Scientist: The target is CcmA, a cell shape determination protein from Betaproteobacteria, and the site is a stretch of strands and loops toward its C-terminal end.

The target sequence is: MFGKKKTNHTPLVMSQEKFDTLIGRHAEIHGCLRLQESVRIDGKVIGNIEAPKDATISVVIGPNGEVQGDVFASRIIVAGKVSGNIHAFERVELMASALVQGDIKYASMAVEHGAKLLGLLLQVDASDAPTRSDRDAQDAIRKAQTAGSAG

The starting design, a 70-residue minibinder, is: GYDKYDVTIWNDPETGRLILIFQDEKGNYFKIRSSGPLEFNEKTFSEKSTKLSEEEAKKLIKKGKKQFKQ

Structure prediction before any mutation:
């Protein structure tokens, strides 16, 4: 169980997302990652990360993760570094430790305190953007912050 | 449709607020300050943004970019 180093007035209950693929801190991968399931990246990827448009796949780049290339997925959550373009089919979340240099295409997007971004933002319609997209985005943030193992 | 913005996002060390400076395709500059997570949508931009002069925006962007070089 990895606690955050932040001030620990009260220990936070760490939520854990279920991932079929985990790339660890000491991994360095060169080339295109073509995904059929959600992935958490804690190491380094030099190349693109590509998920199909018709699958609800999340790419999570952890605080120690680094991607040099483009990322394509339904949901892209950045807590580490991305040098390249982010093409989210639904949502982008930049967490407190995020550093992104490049362009971001998104239908909905949220930025936490601490995040840094240099680039172009392009909001695209998710085909008549569902009327609930903003609520779903806020609910996802709350769920990531508050849910223990319950998803 | 969609909107396109050139953005710089950083944190004001004195207040702890998230600072967003963005420029639209027509060259207009806008600023948002937020003490919580910032959701990017039309309502947030219309309700929270303040238009800036080019001169003021460039000064703020220069200040913010210092955090990227450290």
């Amino acid at each position: 169980m990895f606690g955050k180093k932040k001030t620990n007035h009260t220990p936070l209950v760490m939520s854990q997302e279920k991932f079929d693929t985990l790339i660890g801190r000491h991994a360095e991968i060169h080339g295109c990652l073509r995904l059929q399931e959600s992935v958490r990246i804690d190491g380094k990827v030099i190349g693109n990360i590509e998920a199909p448009k018709d699958a609800t796949i999340s790419v999570v780049i952890g605080p120690n993760g680094e991607v040099q290339g483009d990322v394509f997925a339904s949901r892209i959550i950045v807590a580490g570094k991305v040098s390249g373009n982010i093409h989210a089919f639904e949502r982008v979340e930049l967490m407190a430790s995020a550093l992104v240099q490049g362009d971001i295409k998104y239908a909905s997007m949220a930025v936490e305190h601490g995040a840094k971004l240099l680039g172009l933002l392009l909001q695209v319609d998710a085909s008549d953007a569902p009327t609930r997209s903003d609520r779903d985005a806020q609910d996802a943030i709350r769920k990531a912050q508050t849910a223990g193992s319950a998803g | 449709g969609y909107d396109k913005y050139d953005v710089t996002i950083w944190n004001d060390p004195e207040t702890g607020r998230l600072i967003l400076i963005f420029q639209d395709e027509k060259g207009n500059y806008f600023k948002i300050r937020s003490s919580g997570p910032l959701e990017f949508n039309e309502k947030t931009f219309s309700e929270k943004s303040t238009k800036l002069s080019e001169e003021e925006a460039k000064k703020l962007i220069k200040k913010g970019k210092k955090q990227f070089k450290q």

How do they meet?

Colleague: All structures and binding effects here are computed, with no experimental measurements behind them. The binder's first strand pairs with the backbone of target Leu117, Gly119 and Leu121, while binder Val7 and Ile9 cover a hydrophobic patch formed by target Val111, Leu117 and Leu121. A binder loop containing Leu38 and Phe40 pairs with target Val111 and Met109. Each trial is compared with the parent, the best design so far.

Scientist: What does E39D do?

Colleague: It is predicted to diminish binding. Binder Glu39, in that loop, forms a salt bridge with target Arg91. Aspartate keeps the charge but is one carbon shorter, so it may not reach, although the variant cannot be placed reliably enough to tell.

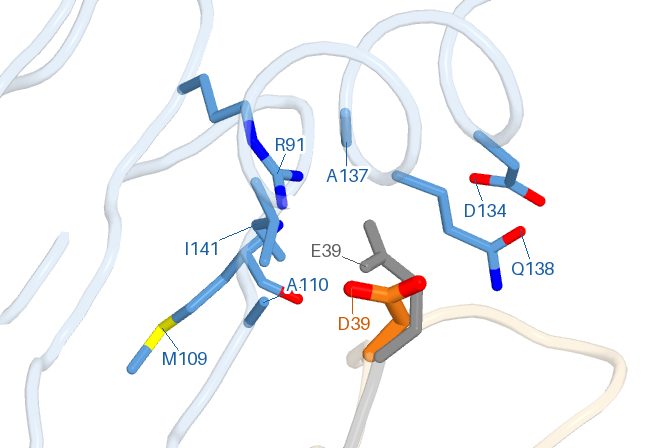
E39D is overlaid on the parent's pose near target Arg91, with the old side chain gray, the new one orange and target residues blue. Dashes in these pictures mark polar contacts in a single prediction; the text goes by what most predictions agree on, which may be fewer bonds.

Scientist: And V7K with K66E?

Colleague: Predicted binding is much weaker, with no dependable bound arrangement. Binder Val7 rests against target Leu117 and Leu121, whereas Lys66, in the binder's second helix, has no lasting contact. That makes V7K the likelier cause.

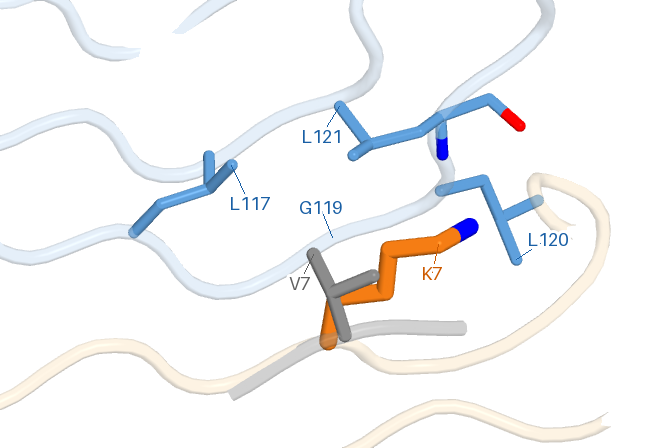
V7K is overlaid on the parent's pose beside target Leu117 and Leu121.

Scientist: What about V7K alone?

Colleague: It is strongly disfavored by the calculation, so it suffices without K66E. Valine is compact, nonpolar and well suited to strands. Lysine probably puts a charge against the two target leucines, with nothing to compensate for the water it sheds.

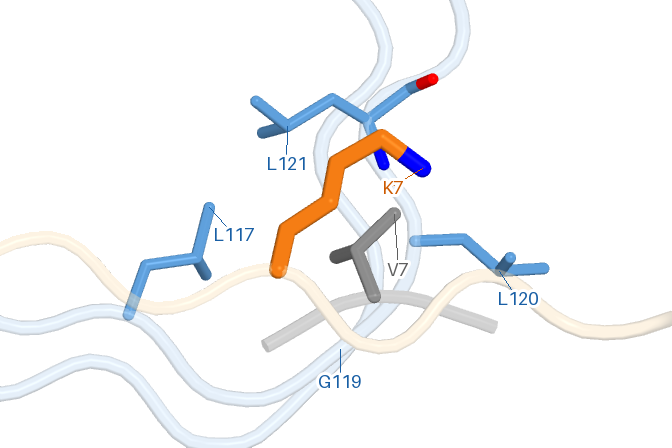
V7K is shown with target Leu117, Gly119, Leu120 and Leu121.

Scientist: How do D6L and I9D fare together?

Colleague: They are predicted to be highly deleterious, and the binder's placement becomes uncertain. In the parent's first strand, Asp6 touches target Leu120, and Ile9 lies against target Val111 and Leu117. Burying aspartate among those nonpolar groups is a plausible cost, but the trial does not separate the mutations.

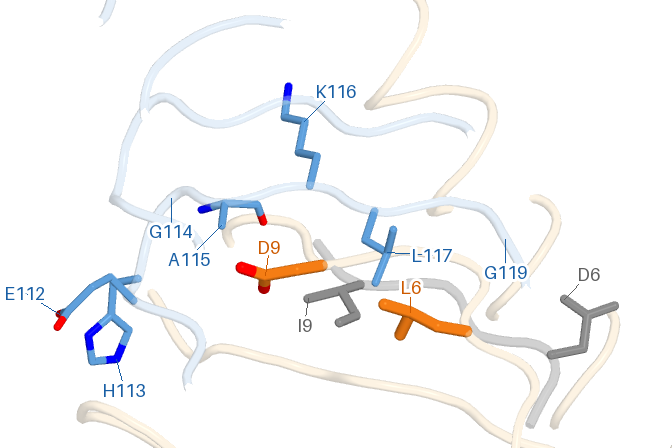
I9D and D6L are overlaid on the parent's pose near target Lys116, Leu117 and Gly119.

Scientist: What happens with D6M, S34H and E39T?

Colleague: This is expected to be a much weaker binder. Methionine changes the contact with target Leu120, histidine replaces a third-strand serine whose backbone bonds to target His113, and threonine cannot form the salt bridge to target Arg91. Without a trustworthy complex, their contributions stay unclear.

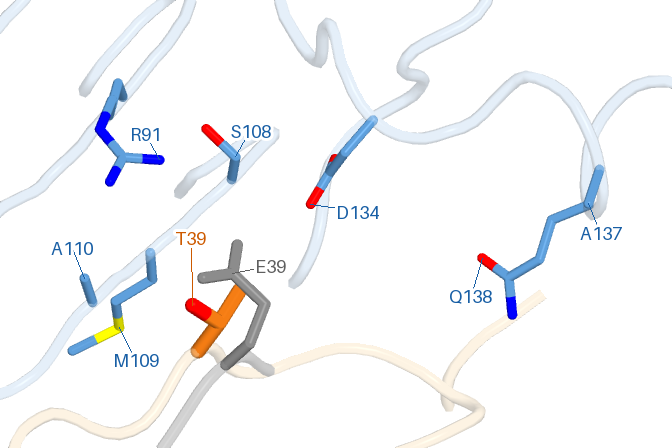
E39T is shown near target Arg91, Met109 and Ala110.

Scientist: And Y2S, V7K and Q67L?

Colleague: Predicted binding is far weaker, and the new contacts are uncertain. Binder Tyr2 originally lies against target Gln123 and Val124, and binder Gln67 against target Lys116. Since V7K alone could explain the result, we learn little about the other two.

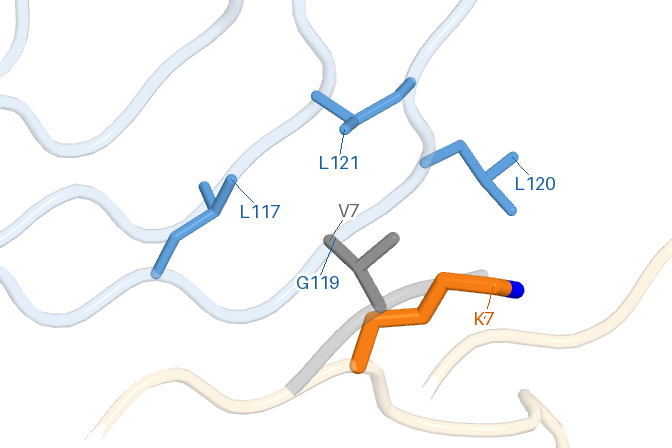
V7K is superimposed on the parent's pose beside target Leu117 and Leu121.

Scientist: What does K4E give?

Colleague: It is predicted to be deleterious. Lys4, in the binder's opening loop, only grazes target Leu120, Leu121 and Leu122, and the variant has no reliable placement. Reversing the charge may matter, but those contacts do not explain why.

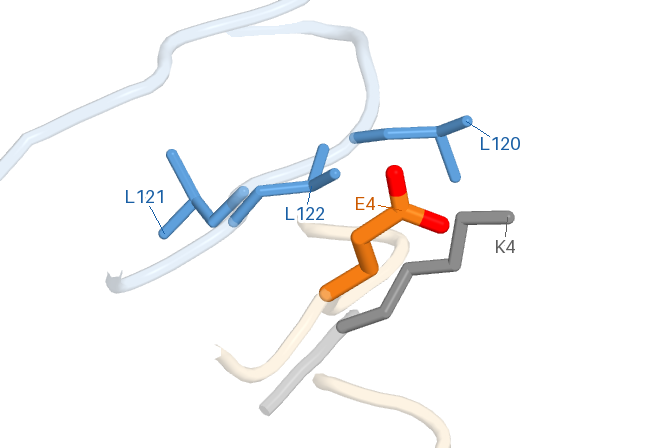
K4E is overlaid on the parent's pose near target Leu120, Leu121 and Leu122.

Scientist: How about G1D with D3Y?

Colleague: The pair is disfavored by the calculation. In the parent, Gly1 and Asp3 use their backbones to hydrogen-bond with target Asp125 and Gln123, respectively. A new acid might repel Asp125, or tyrosine might crowd the loop, but the variant's geometry is unresolved.

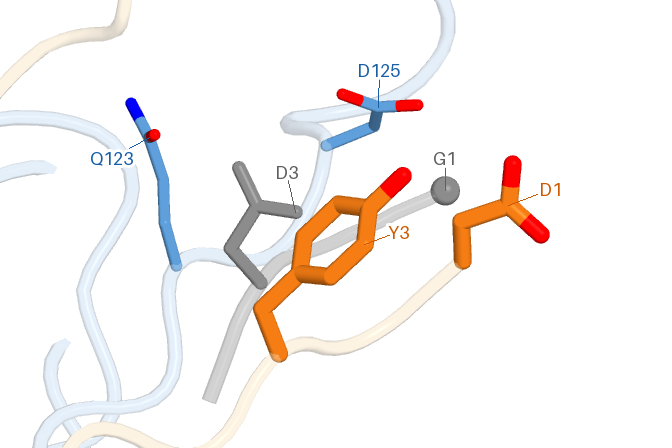
D3Y and G1D are overlaid on the parent's pose beside target Gln123 and Asp125.

Scientist: What of V7R, I9W and R17A?

Colleague: They are predicted to diminish binding sharply, leaving no credible docked structure. Arg17, in the binder's second strand, only brushes target His113. More likely, the hydrophobic patch fails to accommodate a charge at binder position 7, a bulky ring at position 9, or both. The starting design remains the parent.

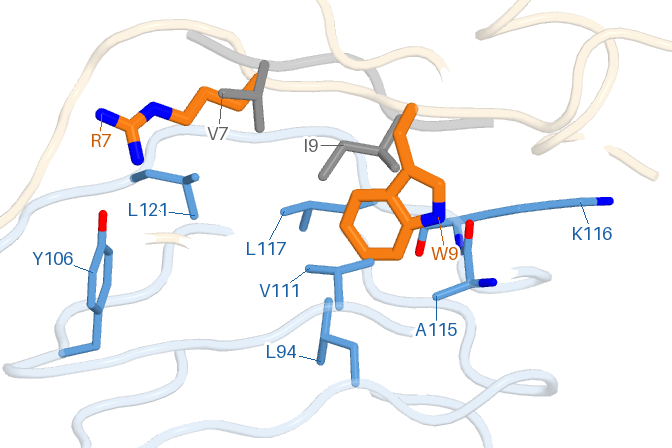
I9W and V7R are overlaid on the parent's pose among target Val111, Leu117 and Leu121.

Scientist: What does D6R do?

Colleague: It is predicted to boost binding greatly and is carried forward. Binder Arg6 contacts target Leu120, as aspartate does, and the backbone hydrogen bond to target His113 shifts from binder Ser34 to Gly16. Arginine's longer hydrocarbon stem may cover the leucine better, and it generally suits strands better than aspartate. A preference for positive charge in this region would also fit K4E.

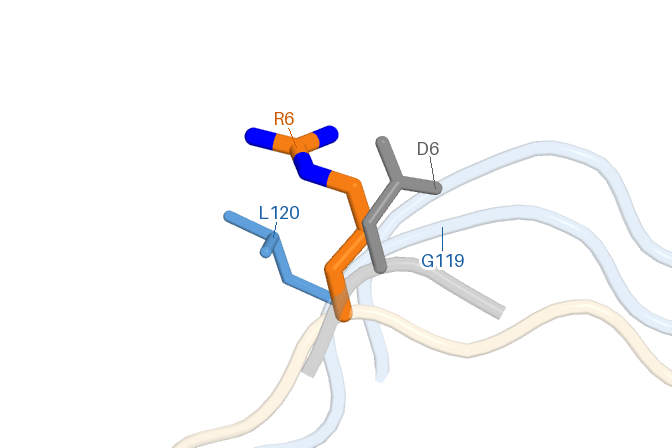
D6R is shown with target Gly119 and Leu120.

Scientist: On that parent, what about D3G, Y5R and F40P?

Colleague: Predicted binding is stronger, and all three are kept. Binder Gly3 loses the backbone pairing with target Gln123. Binder Arg5 keeps its backbone bond to target Leu121 but lacks tyrosine's packing there. Binder Pro40 still touches target Met109, Val111 and Leu121. Having no amide hydrogen, it gives up the pairing with Met109, and its backbone bonds to target Tyr106 instead. The salt bridge from binder Glu39 also disappears. Proline may stiffen the loop usefully, but the contacts offer no clear account of the gain.

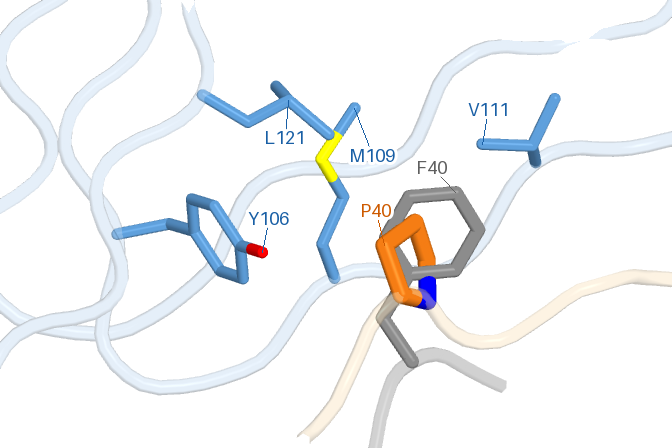
F40P is shown among target Tyr106, Met109, Val111 and Leu121.

Scientist: And G3M?

Colleague: It is predicted to be neutral, so the parent keeps Gly3. Methionine restores backbone pairing with target Gln123 and rests against it, while binder Lys4 settles onto target Leu120. Extra contacts in this loop need not improve predicted binding.

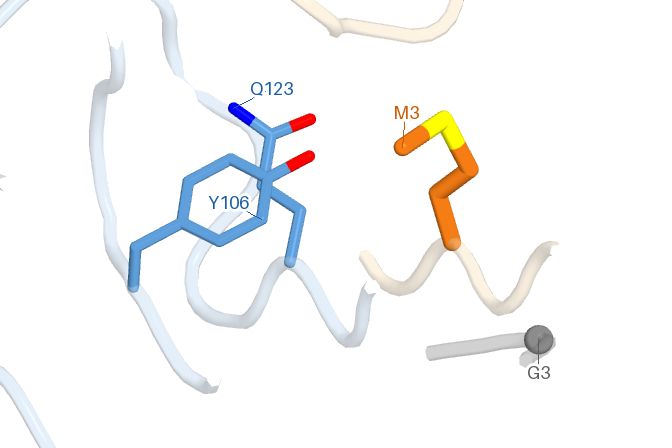
G3M is shown with target Tyr106 and Gln123.

Scientist: How do R5M, V7K and I9D fare?

Colleague: They are heavily disfavored by the calculation, and no bound position is well defined. All three parent residues pair with the target's backbone, and Val7 and Ile9 also cover the hydrophobic patch. Charging both probably undermines that packing, masking any effect of methionine.

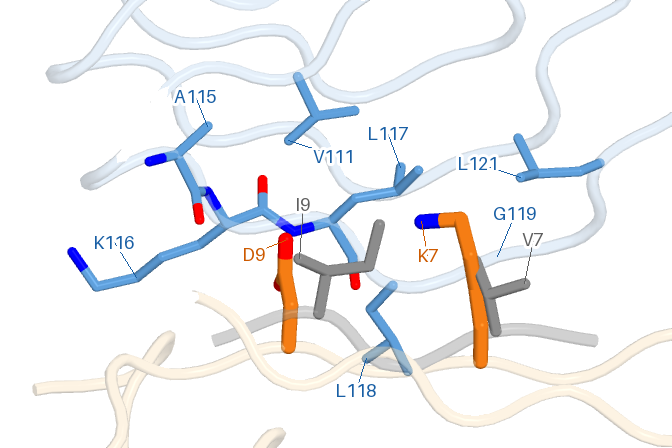
V7K and I9D are overlaid on the parent's pose near target Val111, Leu117 and Leu121.

Scientist: What about R17D with P37S?

Colleague: The pair is predicted to be beneficial and joins the parent. Binder Asp17 loses arginine's faint contact with target His113, while binder Ser37 lies against target Glu112 just as proline does. Serine may let the loop relax, but the contacts change too little to explain the gain, and neither mutation is tested alone.

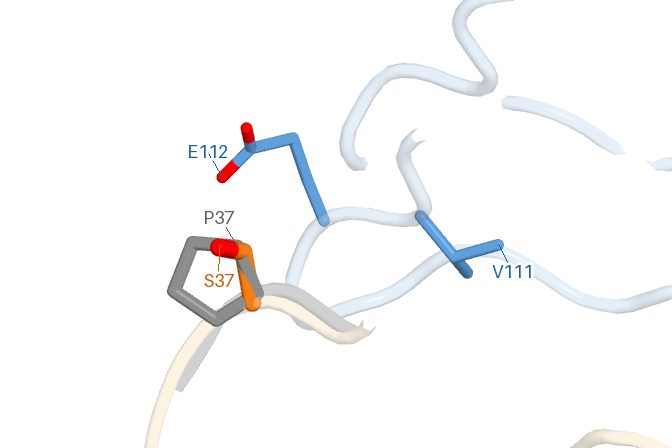
P37S is shown beside target Val111 and Glu112.

Scientist: And R5A with R6K?

Colleague: That variant is expected to be a far weaker binder. Binder Ala5 retains the backbone bond to target Leu121, and binder Lys6 still touches target Leu120, but binder Tyr2 loses its pairing and packing with target Gln123. Position 5 may need length or charge, or lysine may be a poor substitute for arginine at position 6.

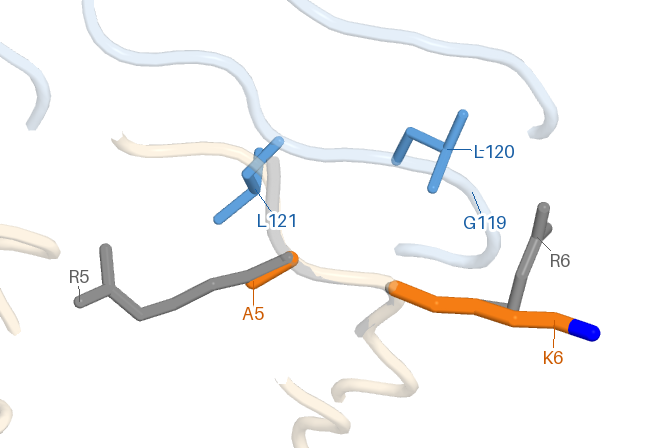
R5A and R6K are shown near target Leu120 and Leu121, with the parent overlaid on the variant's pose.

Scientist: What do I9L and E39G do?

Colleague: Predicted binding is much weaker, and the complex is poorly defined. In the parent, Ile9 contacts target Val111 and Leu117, and Glu39 now rests on target Ala110. Leucine stays hydrophobic but branches differently, while glycine removes a side chain and loosens the backbone. Either could be responsible.

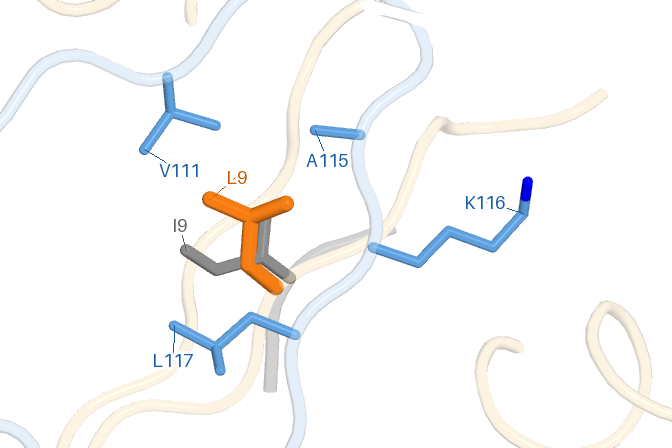
I9L is overlaid on the parent's pose beside target Val111 and Leu117.

Scientist: How about Y2R with R5K?

Colleague: Predicted binding is about unchanged, and the parent stays. Binder Arg2 trades tyrosine's backbone pairing for side-chain hydrogen bonds to the backbone of target Gln123 and Val124, touching both and Asp125. Binder Lys5 keeps the bond to target Leu121, suggesting that another long, basic residue can serve there, at least alongside Arg2.

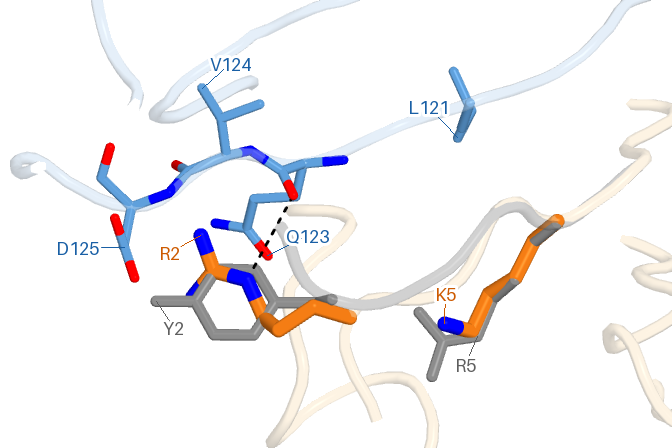
Y2R and R5K are shown with target Leu121, Gln123, Val124 and Asp125.

Scientist: And I9Y with N11Q?

Colleague: They are predicted to diminish binding severely. Binder Asn11 hydrogen-bonds to the backbone of target Gly114 and Ala115, and the longer glutamine may overshoot. Tyrosine may be too large for the space Ile9 fills against target Val111 and Leu117. No reliable structure distinguishes these explanations.

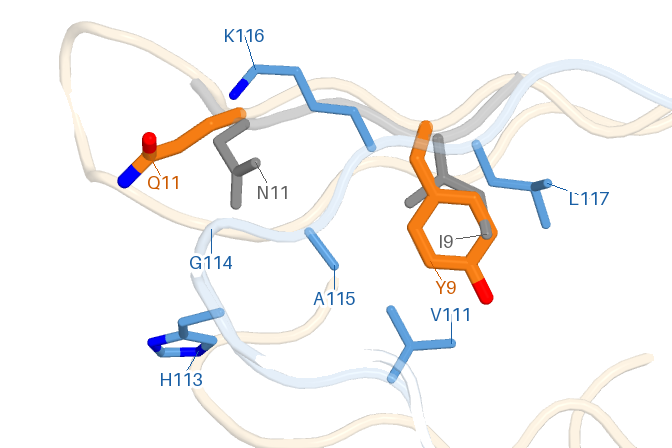
I9Y and N11Q are overlaid on the parent's pose near target Val111, Gly114, Ala115 and Leu117.

Scientist: Which design ranks best overall?

Colleague: The one carrying D3G, Y5R, D6R, R17D, P37S and F40P. Its predicted binding is far stronger than the starting design's, and its interface is modelled with confidence.

Its sequence is: GYGKRRVTIWNDPETGDLILIFQDEKGNYFKIRSSGSLEPNEKTFSEKSTKLSEEEAKKLIKKGKKQFKQ

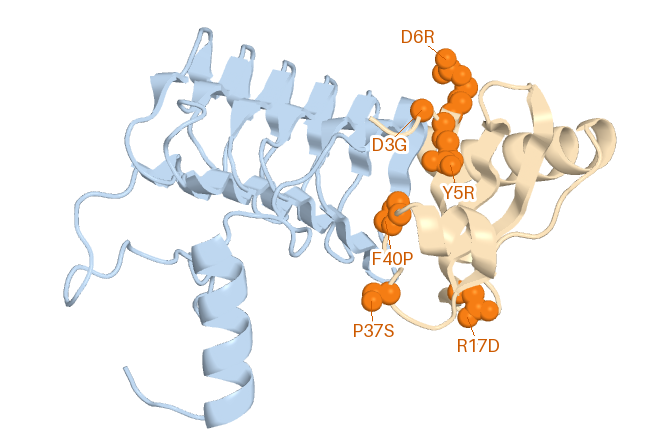
The whole final complex shows the target in pale blue and the binder in pale orange, with side chains that differ from the start as orange spheres.

Scientist: So what does this target want from a binder?

Colleague: The predictions favor a strand paired with target Leu117, Gly119 and Leu121, with the nonpolar, beta-branched Val7 and Ile9 of the binder covering the hydrophobic patch. Binder Arg6, against target Leu120, is the clearest single gain. The favored design also has a long, basic residue at binder position 5 and Asn11 bonding to the target's loop. Binder Leu38 pairs with target Val111, flanked by Ser37 and Pro40, whose support comes only from combined mutations. Binder Phe68 adds packing around target Leu99 and Leu118 but is never varied.

The calculations argue most directly against lysine at binder position 7 and, in the starting design, against acids at positions 4 and 6 or shortening Glu39 to aspartate. Every replacement of Ile9 also fares badly, though always alongside other mutations. Positions 2 and 3 accept some variety, but extra contacts there bring no clear predicted gain.